# Designing a minibinder for a bacterial GIY-YIG domain-containing protein

The target is a bacterial GIY-YIG domain-containing protein: MAAEAAPVAAKGARRPREKRHHHHVYVVELADQVWNEPRFRKANPDYRLGMPFVYVGMTGLDPDLRFDKHKAGIQANRFVFDYGLRLLPRLYEVYNPMPYEAAREMEVELAIGLREAGYGVWQA

The starting binder: QTEREILELLLRLARKLLRRARAAARRHRRAAGGAQTPAAREQDRRDAATIASYEQRIRILKQLLAQ

Folding the sequences together gives this model.
Amino acid sequence: MAAEAAPVAAKGARRPREKRHHHHVYVVELADQVWNEPRFRKANPDYRLGMPFVYVGMTGLDPDLRFDKHKAGIQANRFVFDYGLRLLPRLYEVYNPMPYEAAREMEVELAIGLREAGYGVWQA
Amino acid sequence: QTEREILELLLRLARKLLRRARAAARRHRRAAGGAQTPAAREQDRRDAATIASYEQRIRILKQLLAQ
Repeated sequence: MAAEAAPVAAKGARRPREKRHHHHVYVVELADQVWNEPRFRKANPDYRLGMPFVYVGMTGLDPDLRFDKHKAGIQANRFVFDYGLRLLPRLYEVYNPMPYEAAREMEVELAIGLREAGYGVWQA
Repeated sequence: QTEREILELLLRLARKLLRRARAAARRHRRAAGGAQTPAAREQDRRDAATIASYEQRIRILKQLLAQ
């Protein structure tokens, strides 16, 4: 799923370099029932029993808005649509906002790092 | 996962990506061969922005872990 870019907003309080930090990584908690999906299990051979299930994504929007769009079925990932419960800001908020390239790279590495920590992960 | 364990994971990832960003910036400078074209200057600005972003996040994470 392609990341959605937010409109560029002109805000007078920021340094010019900071105006290019419009992208966000985010993590959605998924309901335990997602483990019933064979594709999800196949993607998580190292899952540790009892760890959370999550979706990792990147967006040009506020993560709250992006999550709402998933739950409404708008440009949605099916696991988030079917199983998404809530955002987990403690897993990502320190990184945001980011330049586009950094957000794309962090999306990948956050998913890898969470799998290594034993989470069940789906990555866009 | 405790809050400390989460912060330690996030710090580890930020450090990994900072190392990668610095290596990429070195490769880009070598590929430019000292040229100061508009494209080379833009790449330097992008690399610097990426590095600064990770450096700031690392500072924040260290502060949170020190609490």

Every structure here is a computed model of target and binder, and every binding outcome is a prediction from those models rather than a measurement.

## 1. Q1→M

Can we order Q1→M without worrying about losing binding? Yes, binding is predicted to improve, and the change enters the working design. At the binder's tip, Q1 touches target M51 and Y119, whereas methionine touches A117 and Y119. A flexible, nonpolar side chain probably suits this hydrophobic patch. Elsewhere, binder Y54 reaches target A102, while binder R20 loses its salt bridge to target E105.

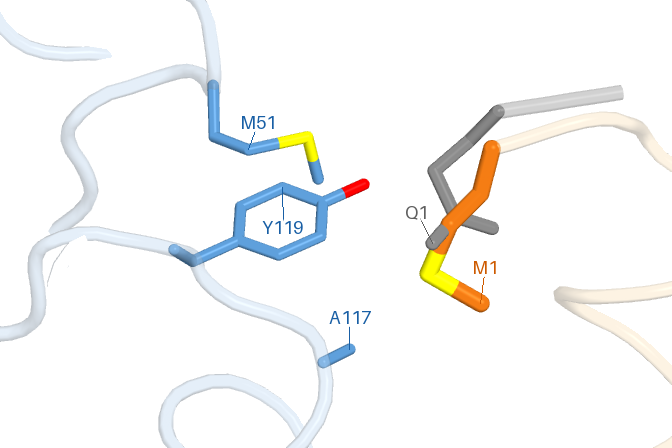
Q1→M near target M51, A117 and Y119, with the old side chain gray, the new one orange and target residues blue. Throughout, dashed lines are the polar contacts of just the one model drawn; the description keeps to bonds found in a majority of the models.

## 2. A14→S

Is A14→S affinity-enhancing, affinity-reducing or neutral? It is predicted to reduce affinity, so alanine stays. In the binder's first helix, A14 only grazes target Y95 and M106. Serine forms a hydrogen bond to Y95, but binder R46 loses its salt bridge to target E101. The new bond may not repay the cost of taking a hydroxyl out of water.

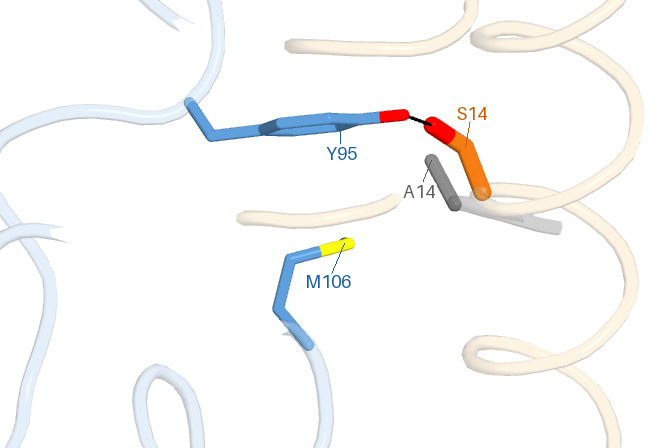
A14→S beside target Y95 and M106.

## 3. L61→W

What is the call on L61→W: keep, cut or indifferent? Cut; predicted binding worsens sharply. L61, in the binder's second helix, rests against target V94. With tryptophan, the binder cannot be placed reliably, so there are no new contacts to inspect. The ring may be too bulky.

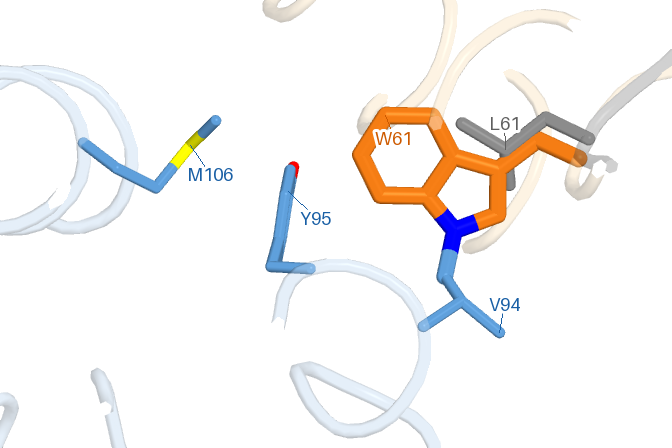
L61→W with target V94, Y95 and M106.

## 4. L10→Y

Can we safely order L10→Y? No, binding is expected to drop steeply, so leucine stays. From the first helix, L10 nestles against target L91 and Y95, and its backbone hydrogen-bonds to Y95. Tyrosine leaves the binding arrangement uncertain, perhaps because its large, polar-tipped ring fits this hydrophobic site poorly.

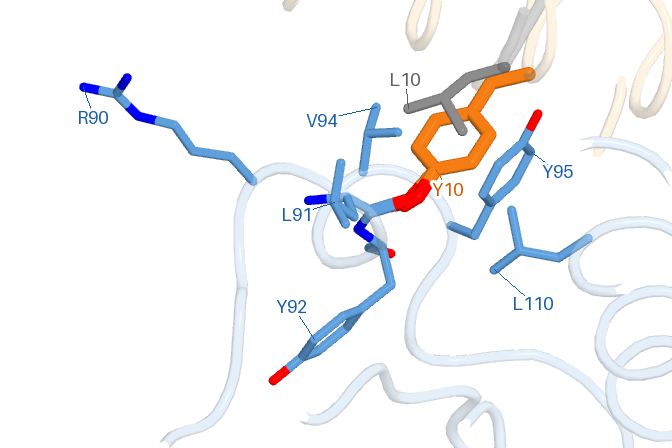
L10→Y among target L91, V94, Y95 and L110.

## 5. L17→F

Does L17→F enhance affinity, reduce it or leave it alone? It greatly reduces predicted affinity and is dropped. Both side chains at this first-helix position touch target E105, M106 and E109. The losses lie in the second helix, where binder R46, Y54 and I60 let go of target E101, A102 and V94, respectively. The rigid ring may prop that helix away.

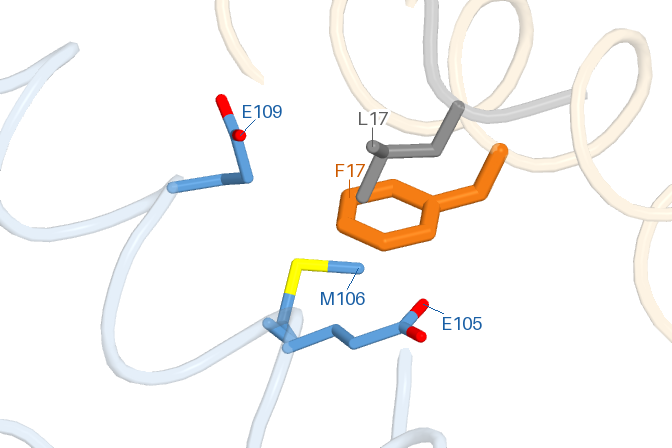
L17→F beside target E105, M106 and E109.

## 6. E42→Q

Keep, cut or indifferent on E42→Q? Indifferent; predicted binding is about flat, and the working design keeps glutamate. Neither side chain at this second-helix position makes lasting contact with the target, which probably explains why the charge matters little.

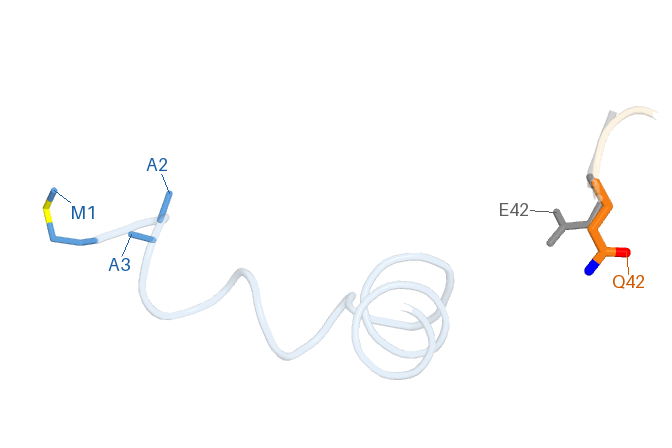
E42→Q with target M1, A2 and A3.

## 7. M1→Y

Can we order M1→Y without risking binding? No, predicted binding drops, so methionine stays. Tyrosine keeps the contact with target A117 but trades target Y119 for M51. Binder R46 and Y54 also lose target E101 and A102. A stiff ring at the tip may adapt less readily than methionine.

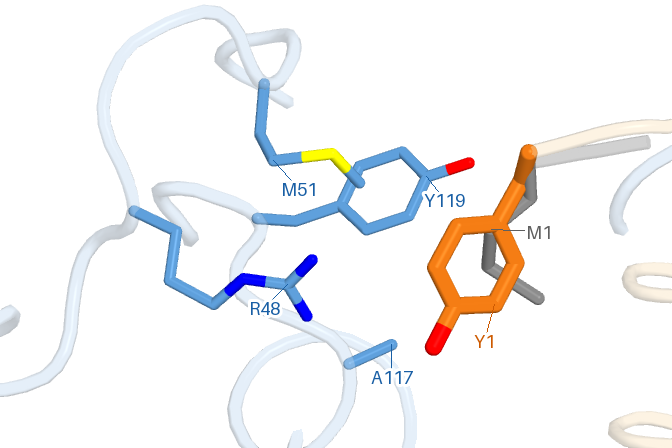
M1→Y near target R48, M51, A117 and Y119.

## 8. Y54→H

How would you classify Y54→H: enhancing, reducing or neutral? It is modelled as strongly affinity-reducing, so tyrosine stays. Y54 reaches target A102 from the second helix, while histidine finds no lasting partner. The binder shifts: its A14 gains contact with target Y95, but its L13 and R46 lose target E109 and E101. The larger ring seems to help seat the binder.

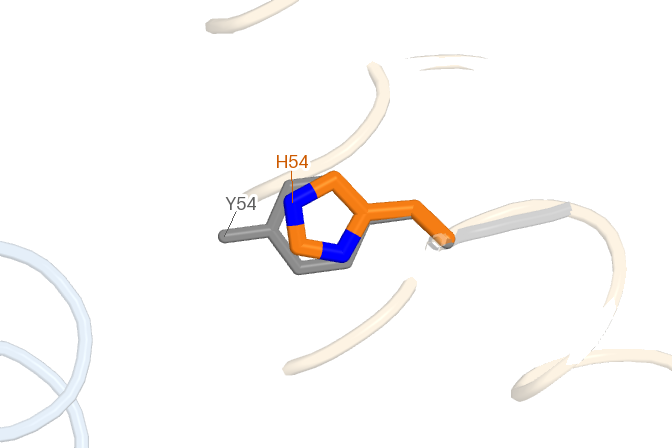
Y54→H, with the old binder laid onto the new pose.

## 9. L10→F

Should we keep L10→F, cut it or be indifferent? Cut; predicted binding is far worse. Leucine sits against target L91 and Y95, but phenylalanine yields no trustworthy complex. Since it lacks tyrosine's hydroxyl, ring size or shape is the likelier problem in both variants.

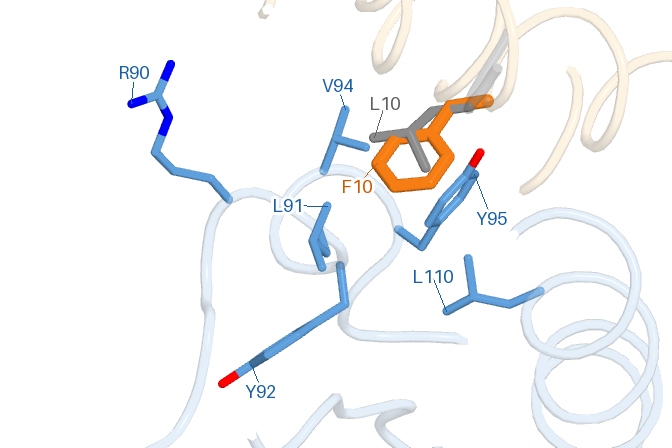
L10→F among target L91, V94, Y95 and L110.

## 10. R57→H

Can we order R57→H without fear of losing binding? Yes, predicted binding improves greatly, and histidine joins M1 in the working design. From the second helix, arginine leans on target Y95 and hydrogen-bonds to the backbone of V94, Y95 and P97. Histidine retains only the Y95 interactions and adds contact with target M98.

Elsewhere, binder R20 regains its salt bridge to target E105 and settles against E109, while binder T50 meets target A102. The compact ring may let both helices sit more snugly, outweighing the lost hydrogen bonds.

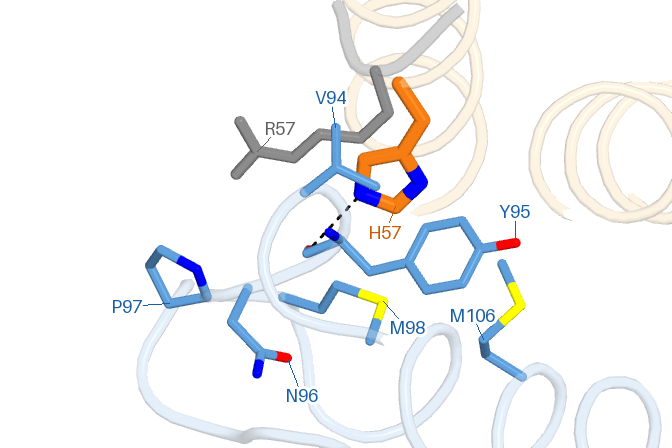
R57→H beside target V94, Y95, P97 and M98.

## 11. L17→N

Is L17→N enhancing, reducing or neutral for affinity? It is predicted to be about neutral, so leucine stays. Asparagine touches the same target residues, E105, M106 and E109, and binder L13 gains target G113. Flanked by glutamates, this site apparently accepts a polar side chain of similar shape.

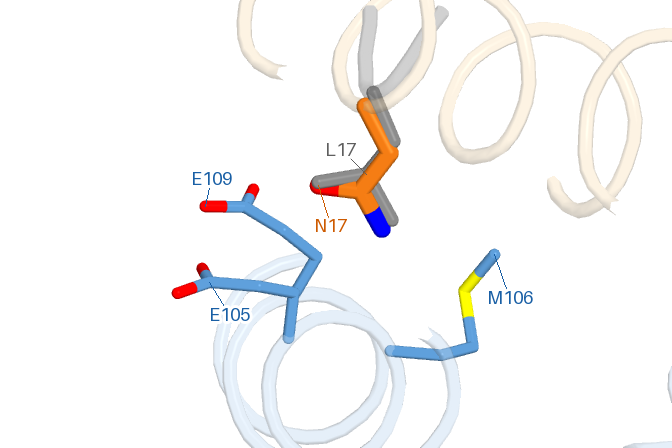
L17→N beside target E105, M106 and E109.

## 12. L17→V

What about L17→V: keep, cut or indifferent? Indifferent; computed binding hardly moves, and leucine remains. Valine keeps target E109 but loses E105 and M106, while binder L13 again gains target G113. Avoiding bulk may matter most here, although phenylalanine was tried in an earlier working design.

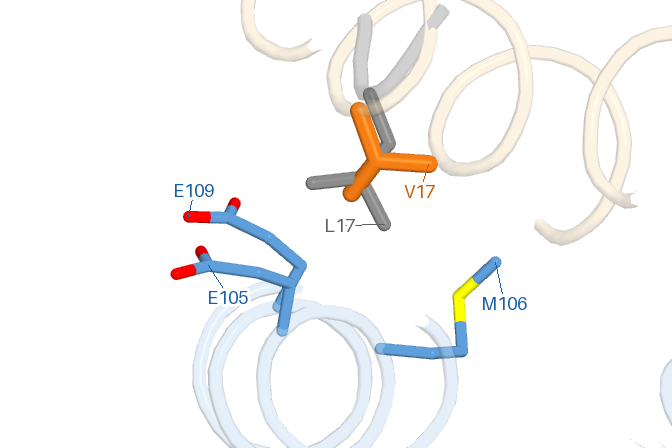
L17→V beside target E105, M106 and E109.

## 13. L10→F

With H57 in place, can we safely order L10→F? No, binding is expected to drop, so leucine stays. This time the complex is interpretable: phenylalanine keeps leucine's interactions with target L91 and Y95 and adds V94, but binder I60 loses V94. The ring may crowd out its neighbor, consistent with the earlier aromatic changes here.

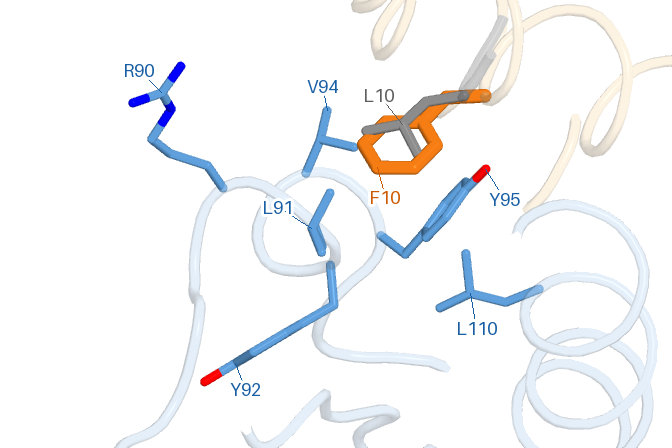
L10→F with target L91, V94, Y95 and L110.

## 14. K16→A

Does K16→A raise affinity, lower it or neither? Predicted affinity is about unchanged, and lysine stays. K16, in the first helix, lies against target E109 and forms a salt bridge with it, while alanine makes no lasting contact. Binder R20 also pairs with E109, which may make lysine's bridge dispensable.

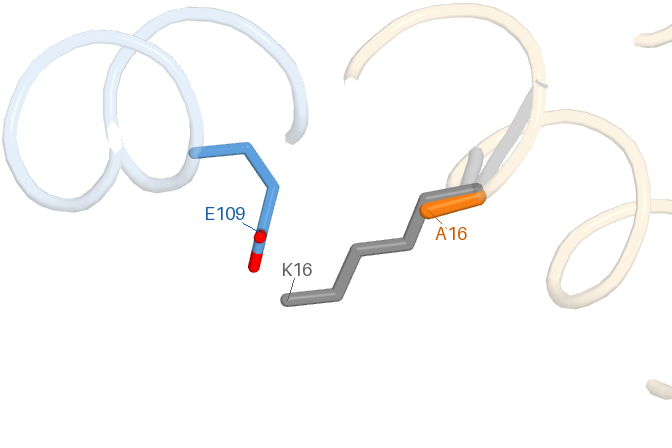
K16→A beside target E109.

## 15. E8→Q

What is your call on E8→Q? Indifferent; modelled binding is roughly flat, and glutamate stays. Although position 8 lies in the binder's first helix, neither side chain consistently touches the target, so there is probably little to gain or lose.

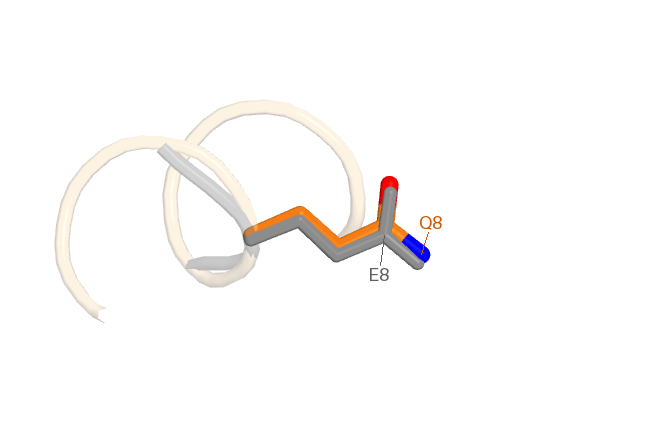
A close-up of E8→Q on the binder.

## 16. Y54→V

Can we order Y54→V and count on binding to hold? No, predicted binding drops, so tyrosine stays. In the working design, Y54 now lies against target A102 and M106 and hydrogen-bonds to the A102 backbone. Valine loses all of this, though binder L13 gains target G113. Like histidine, it probably lacks the reach.

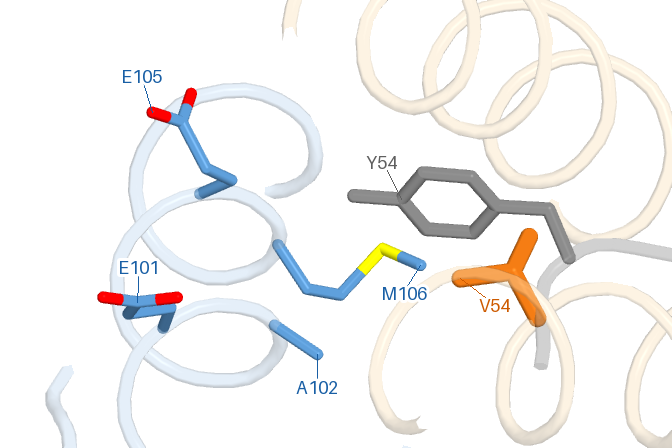
Y54→V near target E101, A102, E105 and M106.

## What this target wants from a binder

The best design carries Q1→M and R57→H and is predicted to bind far better than the start: MTEREILELLLRLARKLLRRARAAARRHRRAAGGAQTPAAREQDRRDAATIASYEQHIRILKQLLAQ

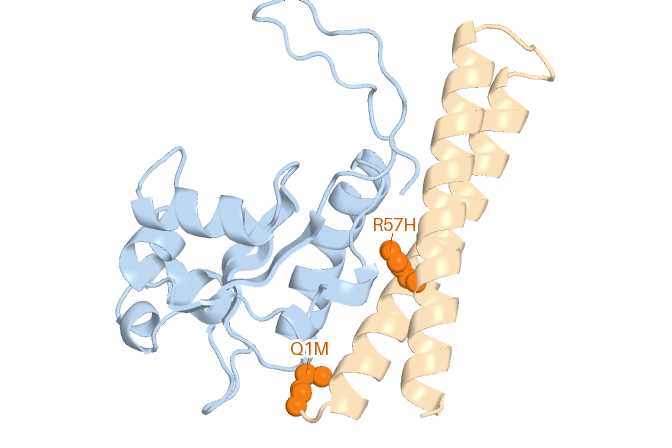
The final complex, with the target pale blue, the binder pale orange and the changed side chains, M1 and H57, as orange spheres.

The predictions favor a hydrophobic core of modest-sized side chains. In the confidently modelled final interface, binder I6, L9, L10 and L13 cover target L91, Y95, L110 and G113, while binder I60 and L61 meet target V94. Leucine is preferred over the aromatics tried at binder positions 10, 17 and 61, although position 17 also tolerates asparagine or valine.

Rings are favored elsewhere: histidine at binder position 57, against target Y95 and M98, and tyrosine at 54, reaching target A102 and M106. At the binder's tip, methionine beside target Y119 fares better than glutamine or tyrosine.

Complementary charges surround this core, with binder E3 facing target R90, and binder R20 and R46 facing target E105, E109 and E101. Those binder positions are not tested directly, while the charges on binder E8, K16 and E42 each appear dispensable. Above all, the predictions argue against adding bulky rings at 10, 17 or 61, shortening Y54, or replacing A14 with serine for the sake of a hydrogen bond.